The starting design is a 117-residue nanobody that sits against an aromatic patch on a Flavobacteriaceae target, the pesticidal crystal protein Cry22Aa Ig-like domain-containing protein.

Target sequence: MNLLKHKIMKKFIYKIIPVIAISLLWSCTQDLDTEGISRITTYNEIELVGDENYIVDQGTAYTEPGALAYEGETDVSDQVVIKESIDVNTPGYYPVSYYIENVDGFGKTITRNVYVLPGDRSKSDVYAGTYTGEVSNGTFPDATIITHLGDGLYYADDFIGARYRIGSGYGAAYMIPAYFYVTGDGLSYAALLTDSPWGPWEVVSPTLTGTTFSHNLKQGTFSTPVKLIKQ

Starting binder, numbered sequentially rather than by an antibody scheme: EVQLVESGGGLVQPGRSLTLSCAASGFTISDYAVGWYRQAPGKQRELVAAIRGERTKYADSVKGRFTISRDNAKNSIYLQMNSLRPEDTALYYCAALNMENPDDHYWGQGTQVTVSS

Here is the predicted structure of the unmutated complex.
Amino acid sequence: MNLLKHKIMKKFIYKIIPVIAISLLWSCTQDLDTEGISRITTYNEIELVGDENYIVDQGTAYTEPGALAYEGETDVSDQVVIKESIDVNTPGYYPVSYYIENVDGFGKTITRNVYVLPGDRSKSDVYAGTYTGEVSNGTFPDATIITHLGDGLYYADDFIGARYRIGSGYGAAYMIPAYFYVTGDGLSYAALLTDSPWGPWEVVSPTLTGTTFSHNLKQGTFSTPVKLIKQ
Amino acid sequence: EVQLVESGGGLVQPGRSLTLSCAASGFTISDYAVGWYRQAPGKQRELVAAIRGERTKYADSVKGRFTISRDNAKNSIYLQMNSLRPEDTALYYCAALNMENPDDHYWGQGTQVTVSS
């Protein structure tokens, strides 16, 4: 339920607008009105067809699987508004949003995570494992776990090598998860998405030597070195 | 001099509410990730809620019950704690954390929250 940062909108536009969830108060107010109208807000149910995390090989077509939506028992899937801007020729992260509004104007948005990955990429399991972080404020065993999610998509739970979690003592809430791929020659890598509650981080100067990852993580004007050494 | 001063703790019955306040002096809270941690006896300190800019983060155990807010004009942070449970009993600390410089962080002395009938 991480919808607090999604902004509802009025009618369009792709803005994240905070949801004002006063439907019970509205329903109670409607029940007190005697104009012959009495109704309860029915929120739409919406779910993706197909995978939530979807991999596209660079240069191949993306075929949108769609979403199902219901308002009560009524199939309203044809009312789902799909916003996508996928460039299959450029590796990257491309969220696809699926939006529907009920008759009272209350909307719900869900997202499919589409990753466009280079055709010439590593799919090796050798990068999965537990890593020591060598960062600006120390060296920390068990700093980062890298998981191969399949087909050359990798996930790191803390791409900043425990700089905040352990080095600063801030705890797991300050980890910086990252989704990335490794180049086919095994000499570099690139982040597709850095998922941080404090905003995105840029991976700068990535160098991979064997299974040792070396990069800077940058946010705004701040940049800090990170070395992840497989244990 | 930098100070974080917590207030609003106390003894409350389960299901009741409390508001914690934290007044900061000597630095501007808008430049920091600020928030609340808690530590129960025999447990490690854990994040309860934090705010940086317009972004918030909550521990799963308090989502929907606790709300963090910030008043930049008063250089203050608040924690509204609703539907309190005995498991929320802990010493609550206000903290200001510099994401760019890990040695630049400040902690308050803590305020006790006890939830008991």

The binder's CDR2 loop gathers around target W198, while CDR3 covers target Y164, Y170, Y174 and F222. From the binder's framework, Y37 hydrogen-bonds to the backbone of target Y170. Every structure and outcome here is computed, and none is a laboratory measurement. Each variant is compared with the parent sequence, the best design up to that point.

## Variant 1

Q: True or false: T to L at position 56, M to V at 99 and E to R at 100 would together favor binding.

A: False; they are predicted to disfavor it. Binder T56 has no steady partner, but M99 nestles among target Y164, Y174 and W198, and E100 meets target F222. The variant has no reliable pose, so disturbed CDR3 packing is only a possible cause.

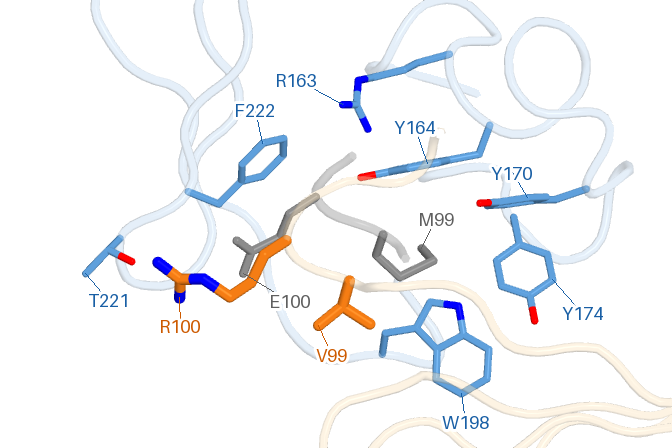
M to V at 99 and E to R at 100, overlaid on the parent's pose near target Y164, W198 and F222, with old side chains gray, new ones orange and target residues blue. Each close-up shows one of several predicted models, with close polar atoms joined by dashes; the text counts only contacts that most of the models share.

## Variant 2

Q: Would K to H at position 57 outcompete the parent sequence?

A: Yes, it is predicted to, and it is carried forward. Binder K57 touches target A173 and P197, whereas histidine touches P197 and W198. A compact ring may suit these cyclic side chains better than flexible lysine does. Binder A33 also gains contact with target Y174.

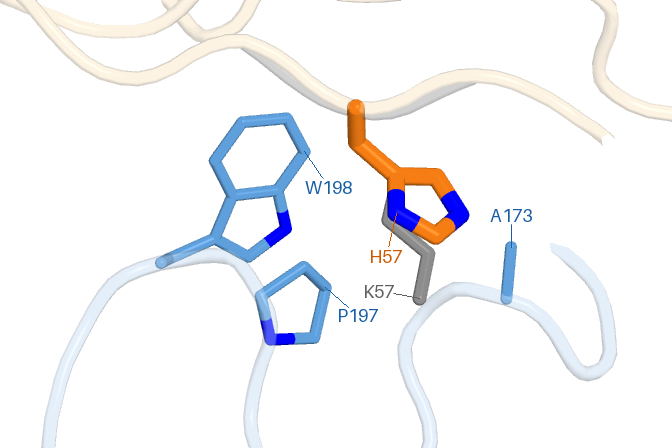
K to H at 57, with the old binder overlaid on the new pose, beside target A173, P197 and W198.

## Variant 3

Q: How do H to L at position 57, N to R at 98 and E to R at 100 affect complex formation?

A: It is predicted to be strongly disfavored. The binder gives up its ring beside target P197 and W198, and adds arginines that target R163 might repel. Without a dependable pose, the cause stays open.

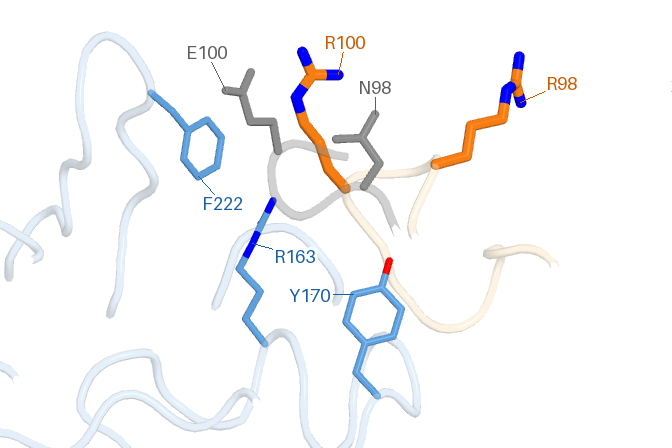
N to R at 98 and E to R at 100, overlaid on the parent's pose near target R163, Y170 and F222.

## Variant 4

Q: What is the verdict on R to Y at position 52 with P to S at 102?

A: Favorable: predicted binding is stronger, and both replacements stay. Binder position 52 loses its hydrogen bond to target Q219 but now sets an aromatic side chain against W198. Position 102 trades target R163, Y164 and Y170 for a hydrogen bond to N137. Either change could account for the gain.

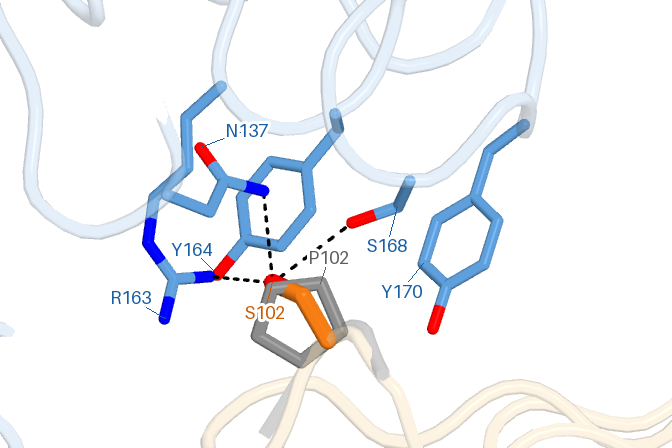
P to S at 102, with target N137, R163, Y164 and Y170.

## Variant 5

Q: Should M to L at position 99 with S to P at 102 bind worse than the parent sequence?

A: Yes, far worse, by prediction. Binder M99 now lies against target W198, W201 and F222, and its backbone hydrogen-bonds to R163 and Y164. Leucine may upset that fit, while proline lacks serine's capacity to donate a hydrogen bond to target N137. No trustworthy pose emerges.

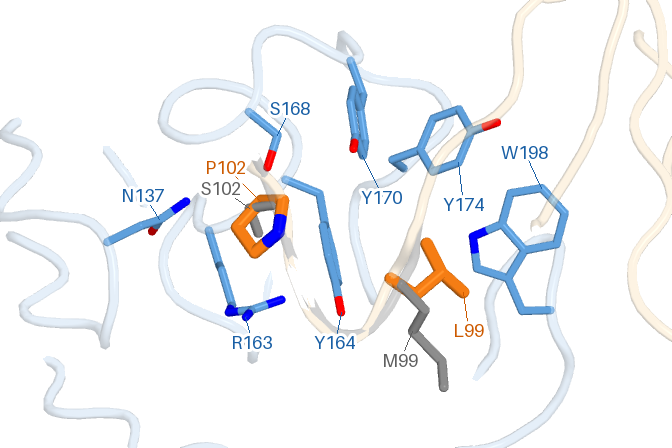
M to L at 99 and S to P at 102, with target N137, Y164 and W198.

## Variant 6

Q: Which way does binding move with Y to S at position 52 and E to V at 100?

A: Sharply downward, in the prediction. Serine is probably too small to cover target W198, and branched valine could strain the backbone hydrogen bond from binder position 100 to target R163. The variant's placement is too uncertain to check either idea.

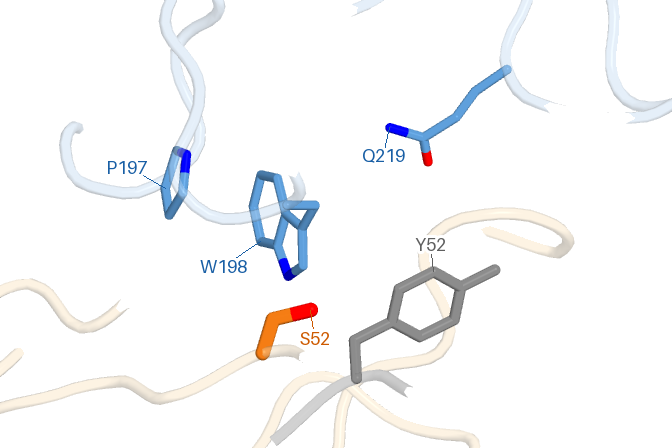
Y to S at 52, with target P197, W198 and Q219.

## Variant 7

Q: True or false: R to K at position 55 with N to I at 98 would favor binding.

A: False; computed binding is far weaker. Binder R55 forms a salt bridge with target D195, and the N98 backbone hydrogen-bonds to target Y170. Lysine keeps the charge with less reach, and isoleucine may reshape CDR3, though no convincing pose shows this.

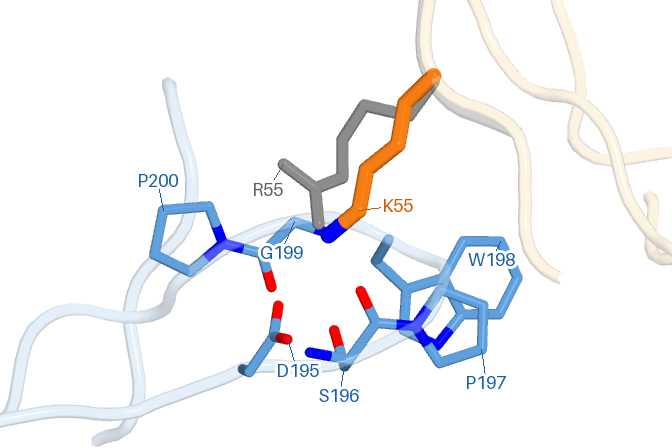
R to K at 55, overlaid on the parent's pose near target D195 and G199.

## Variant 8

Q: Would A to M at position 50, Y to L at 52 and H to M at 105 outcompete the parent sequence?

A: No, this variant is expected to lose badly. The new side chains still reach target Y174, W198 and Y170, respectively, so the contacts do not explain the drop.

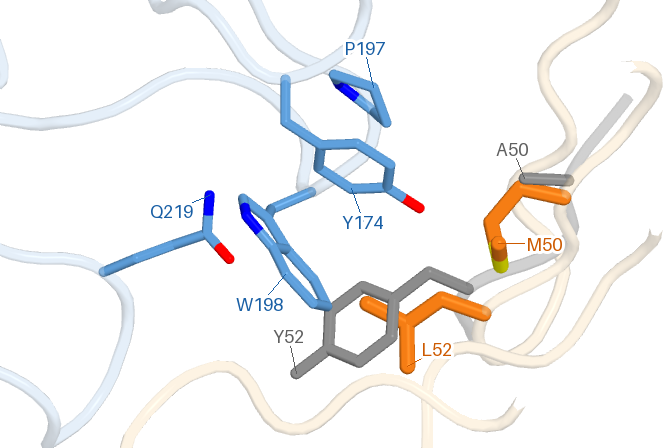
A to M at 50 and Y to L at 52, with target Y174 and W198.

## Variant 9

Q: What happens to complex formation with R to N at position 55, H to P at 57 and S to P at 102?

A: It is predicted to be heavily disfavored. The side chains that meet target D195, P197 and N137 all change, and the binder finds no clear seat. Losing the salt bridge or constraining the backbone with proline could contribute.

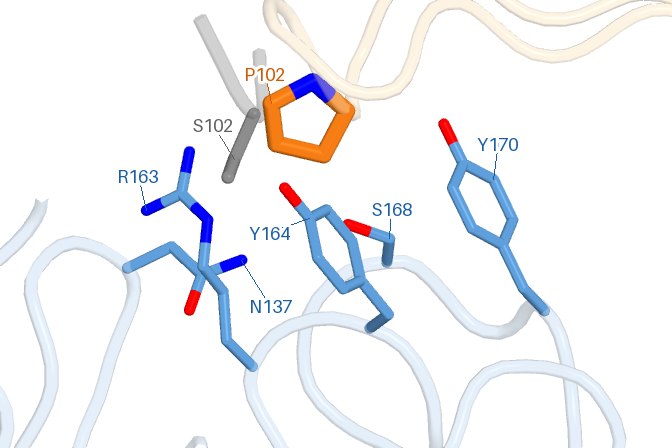
S to P at 102, with target N137, S168 and Y170.

## Variant 10

Q: What is the verdict on M to L at position 99 alone?

A: Unfavorable: predicted binding is much weaker, and the pose is unresolved. In this parent sequence, flexible methionine may fit among target W198, W201 and F222 in a way branched leucine cannot.

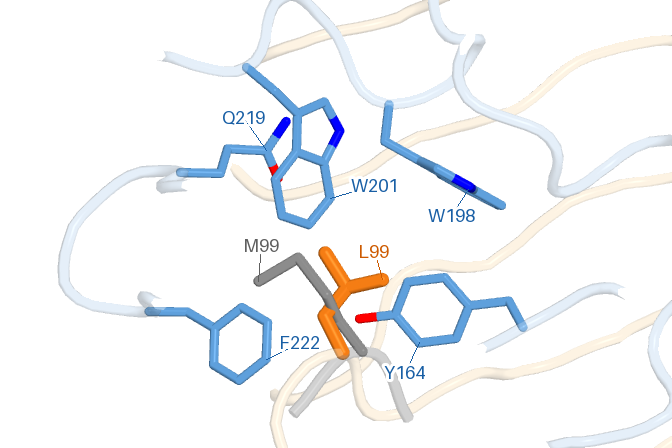
M to L at 99, with target W198, W201 and F222.

## Variant 11

Q: Should M to I at position 99 bind worse than the parent sequence?

A: Yes, it is expected to. Isoleucine keeps the backbone hydrogen bonds and aromatic neighbors, and even reaches target Q219. The contacts leave the loss unexplained, although a branched shape may fit less comfortably here.

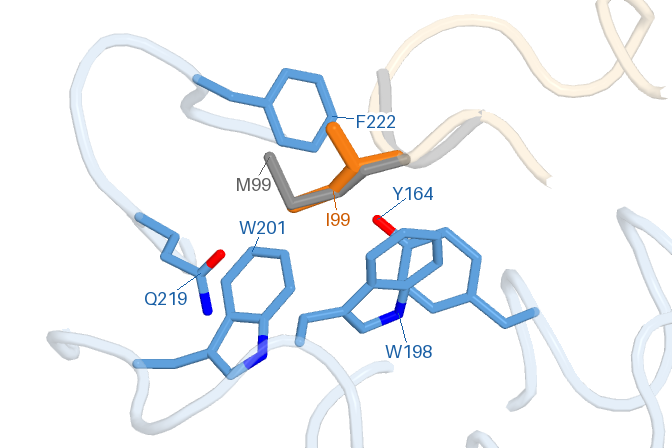
M to I at 99, with target W198, W201, Q219 and F222.

## Variant 12

Q: Which direction does binding move with A to V at position 33?

A: Downward, as modelled. Valine touches target Y174 and W198 just as alanine does, but binder Y37 loses its hydrogen bond to the target Y170 backbone. The extra bulk may nudge the surfaces apart.

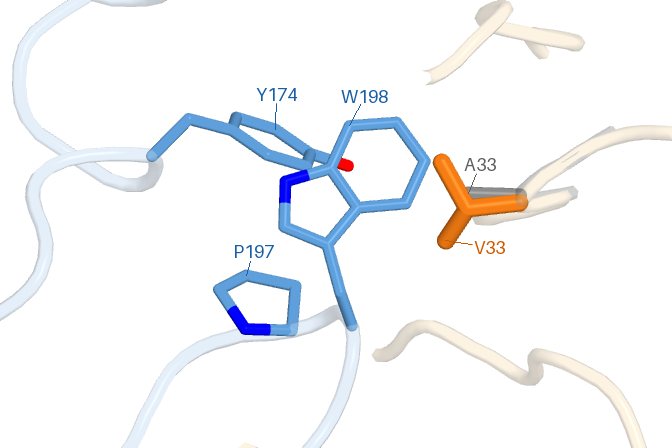
A to V at 33, with the old binder overlaid on the new pose, beside target Y174 and W198.

## Variant 13

Q: True or false: Y to W at position 52 with R to L at 55 would favor binding.

A: False; predicted binding weakens. Binder W52 extends to target W201, L55 meets target W198, and M99 picks up target Y170. These additions may not repay the lost salt bridge to target D195, or tryptophan may be too bulky.

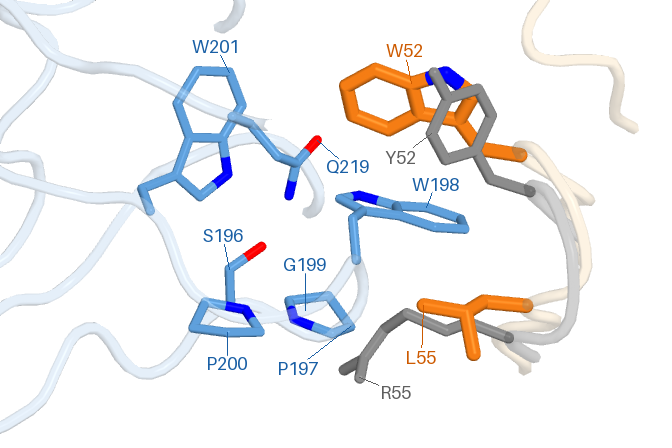
Y to W at 52 and R to L at 55, with target W198, G199 and W201.

## Variant 14

Q: Would R to Y at position 55, M to L at 99 and H to D at 105 outcompete the parent sequence?

A: Yes, it is predicted to, and all three are carried forward. Binder Y55 gives up the salt bridge but spreads across target P197, W198 and G199. Binder D105 adds a hydrogen bond to target Y170, and L99 settles among target Y164, Y170 and Y174. Contact with target A173 passes from binder L47 to H57.

Since the leucine replacement fares badly alone, one or both companions probably compensate for it or enable its new seating.

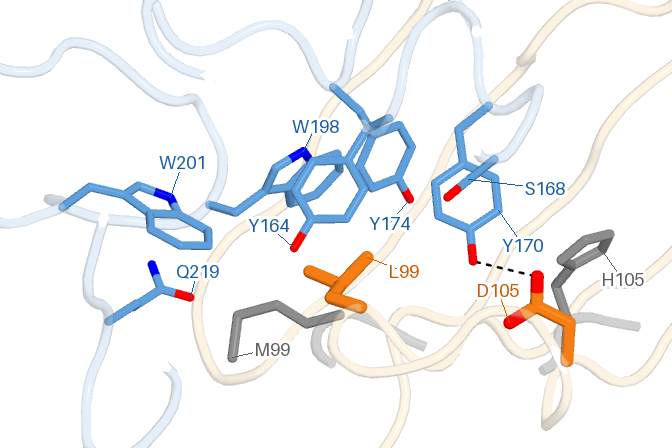
M to L at 99 and H to D at 105, with target Y164, Y170 and Y174.

## Variant 15

Q: How does N to D at position 101 affect complex formation?

A: It is predicted to be essentially unaffected, so the parent sequence stays. Either residue only grazes target R163, probably too loosely for the added negative charge to help.

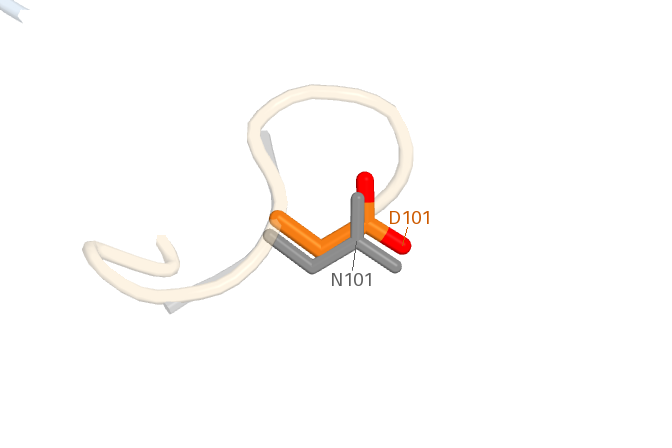
N to D at 101, with no target residue near enough to draw.

## What the predictions favor

The best design is variant 14, with a confidently modelled interface and far better predicted binding than the start.

Final sequence: EVQLVESGGGLVQPGRSLTLSCAASGFTISDYAVGWYRQAPGKQRELVAAIYGEYTHYADSVKGRFTISRDNAKNSIYLQMNSLRPEDTALYYCAALNLENSDDDYWGQGTQVTVSS

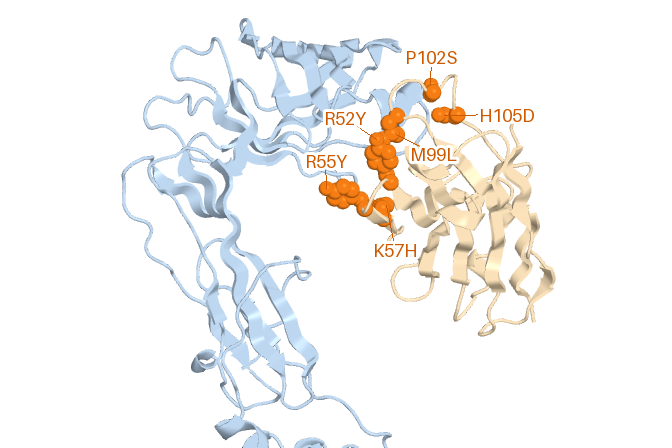
The final complex, with the target pale blue, the binder pale orange and side chains that differ from the start as orange spheres.

The predictions favor rings around target P197 and W198, supplied by binder Y52, Y55 and H57; only the histidine's benefit is isolated. Beside them, the target's tyrosines 164, 170 and 174 take hydrophobic contacts from binder L97 and L99. Hydrogen bonds frame this patch: binder Y37, D105 and the N98 backbone engage target Y170, while the backbones of binder L99 and E100 hold target Y164 and R163.

They also favor keeping binder position 33 small. Avoid swapping M99 for leucine or isoleucine on its own, since leucine succeeds only alongside Y55 and D105. Be wary of replacing binder Y52, H57, N98 or E100, although that evidence comes entirely from combined replacements. Extra contacts alone do not ensure stronger predicted binding to this target.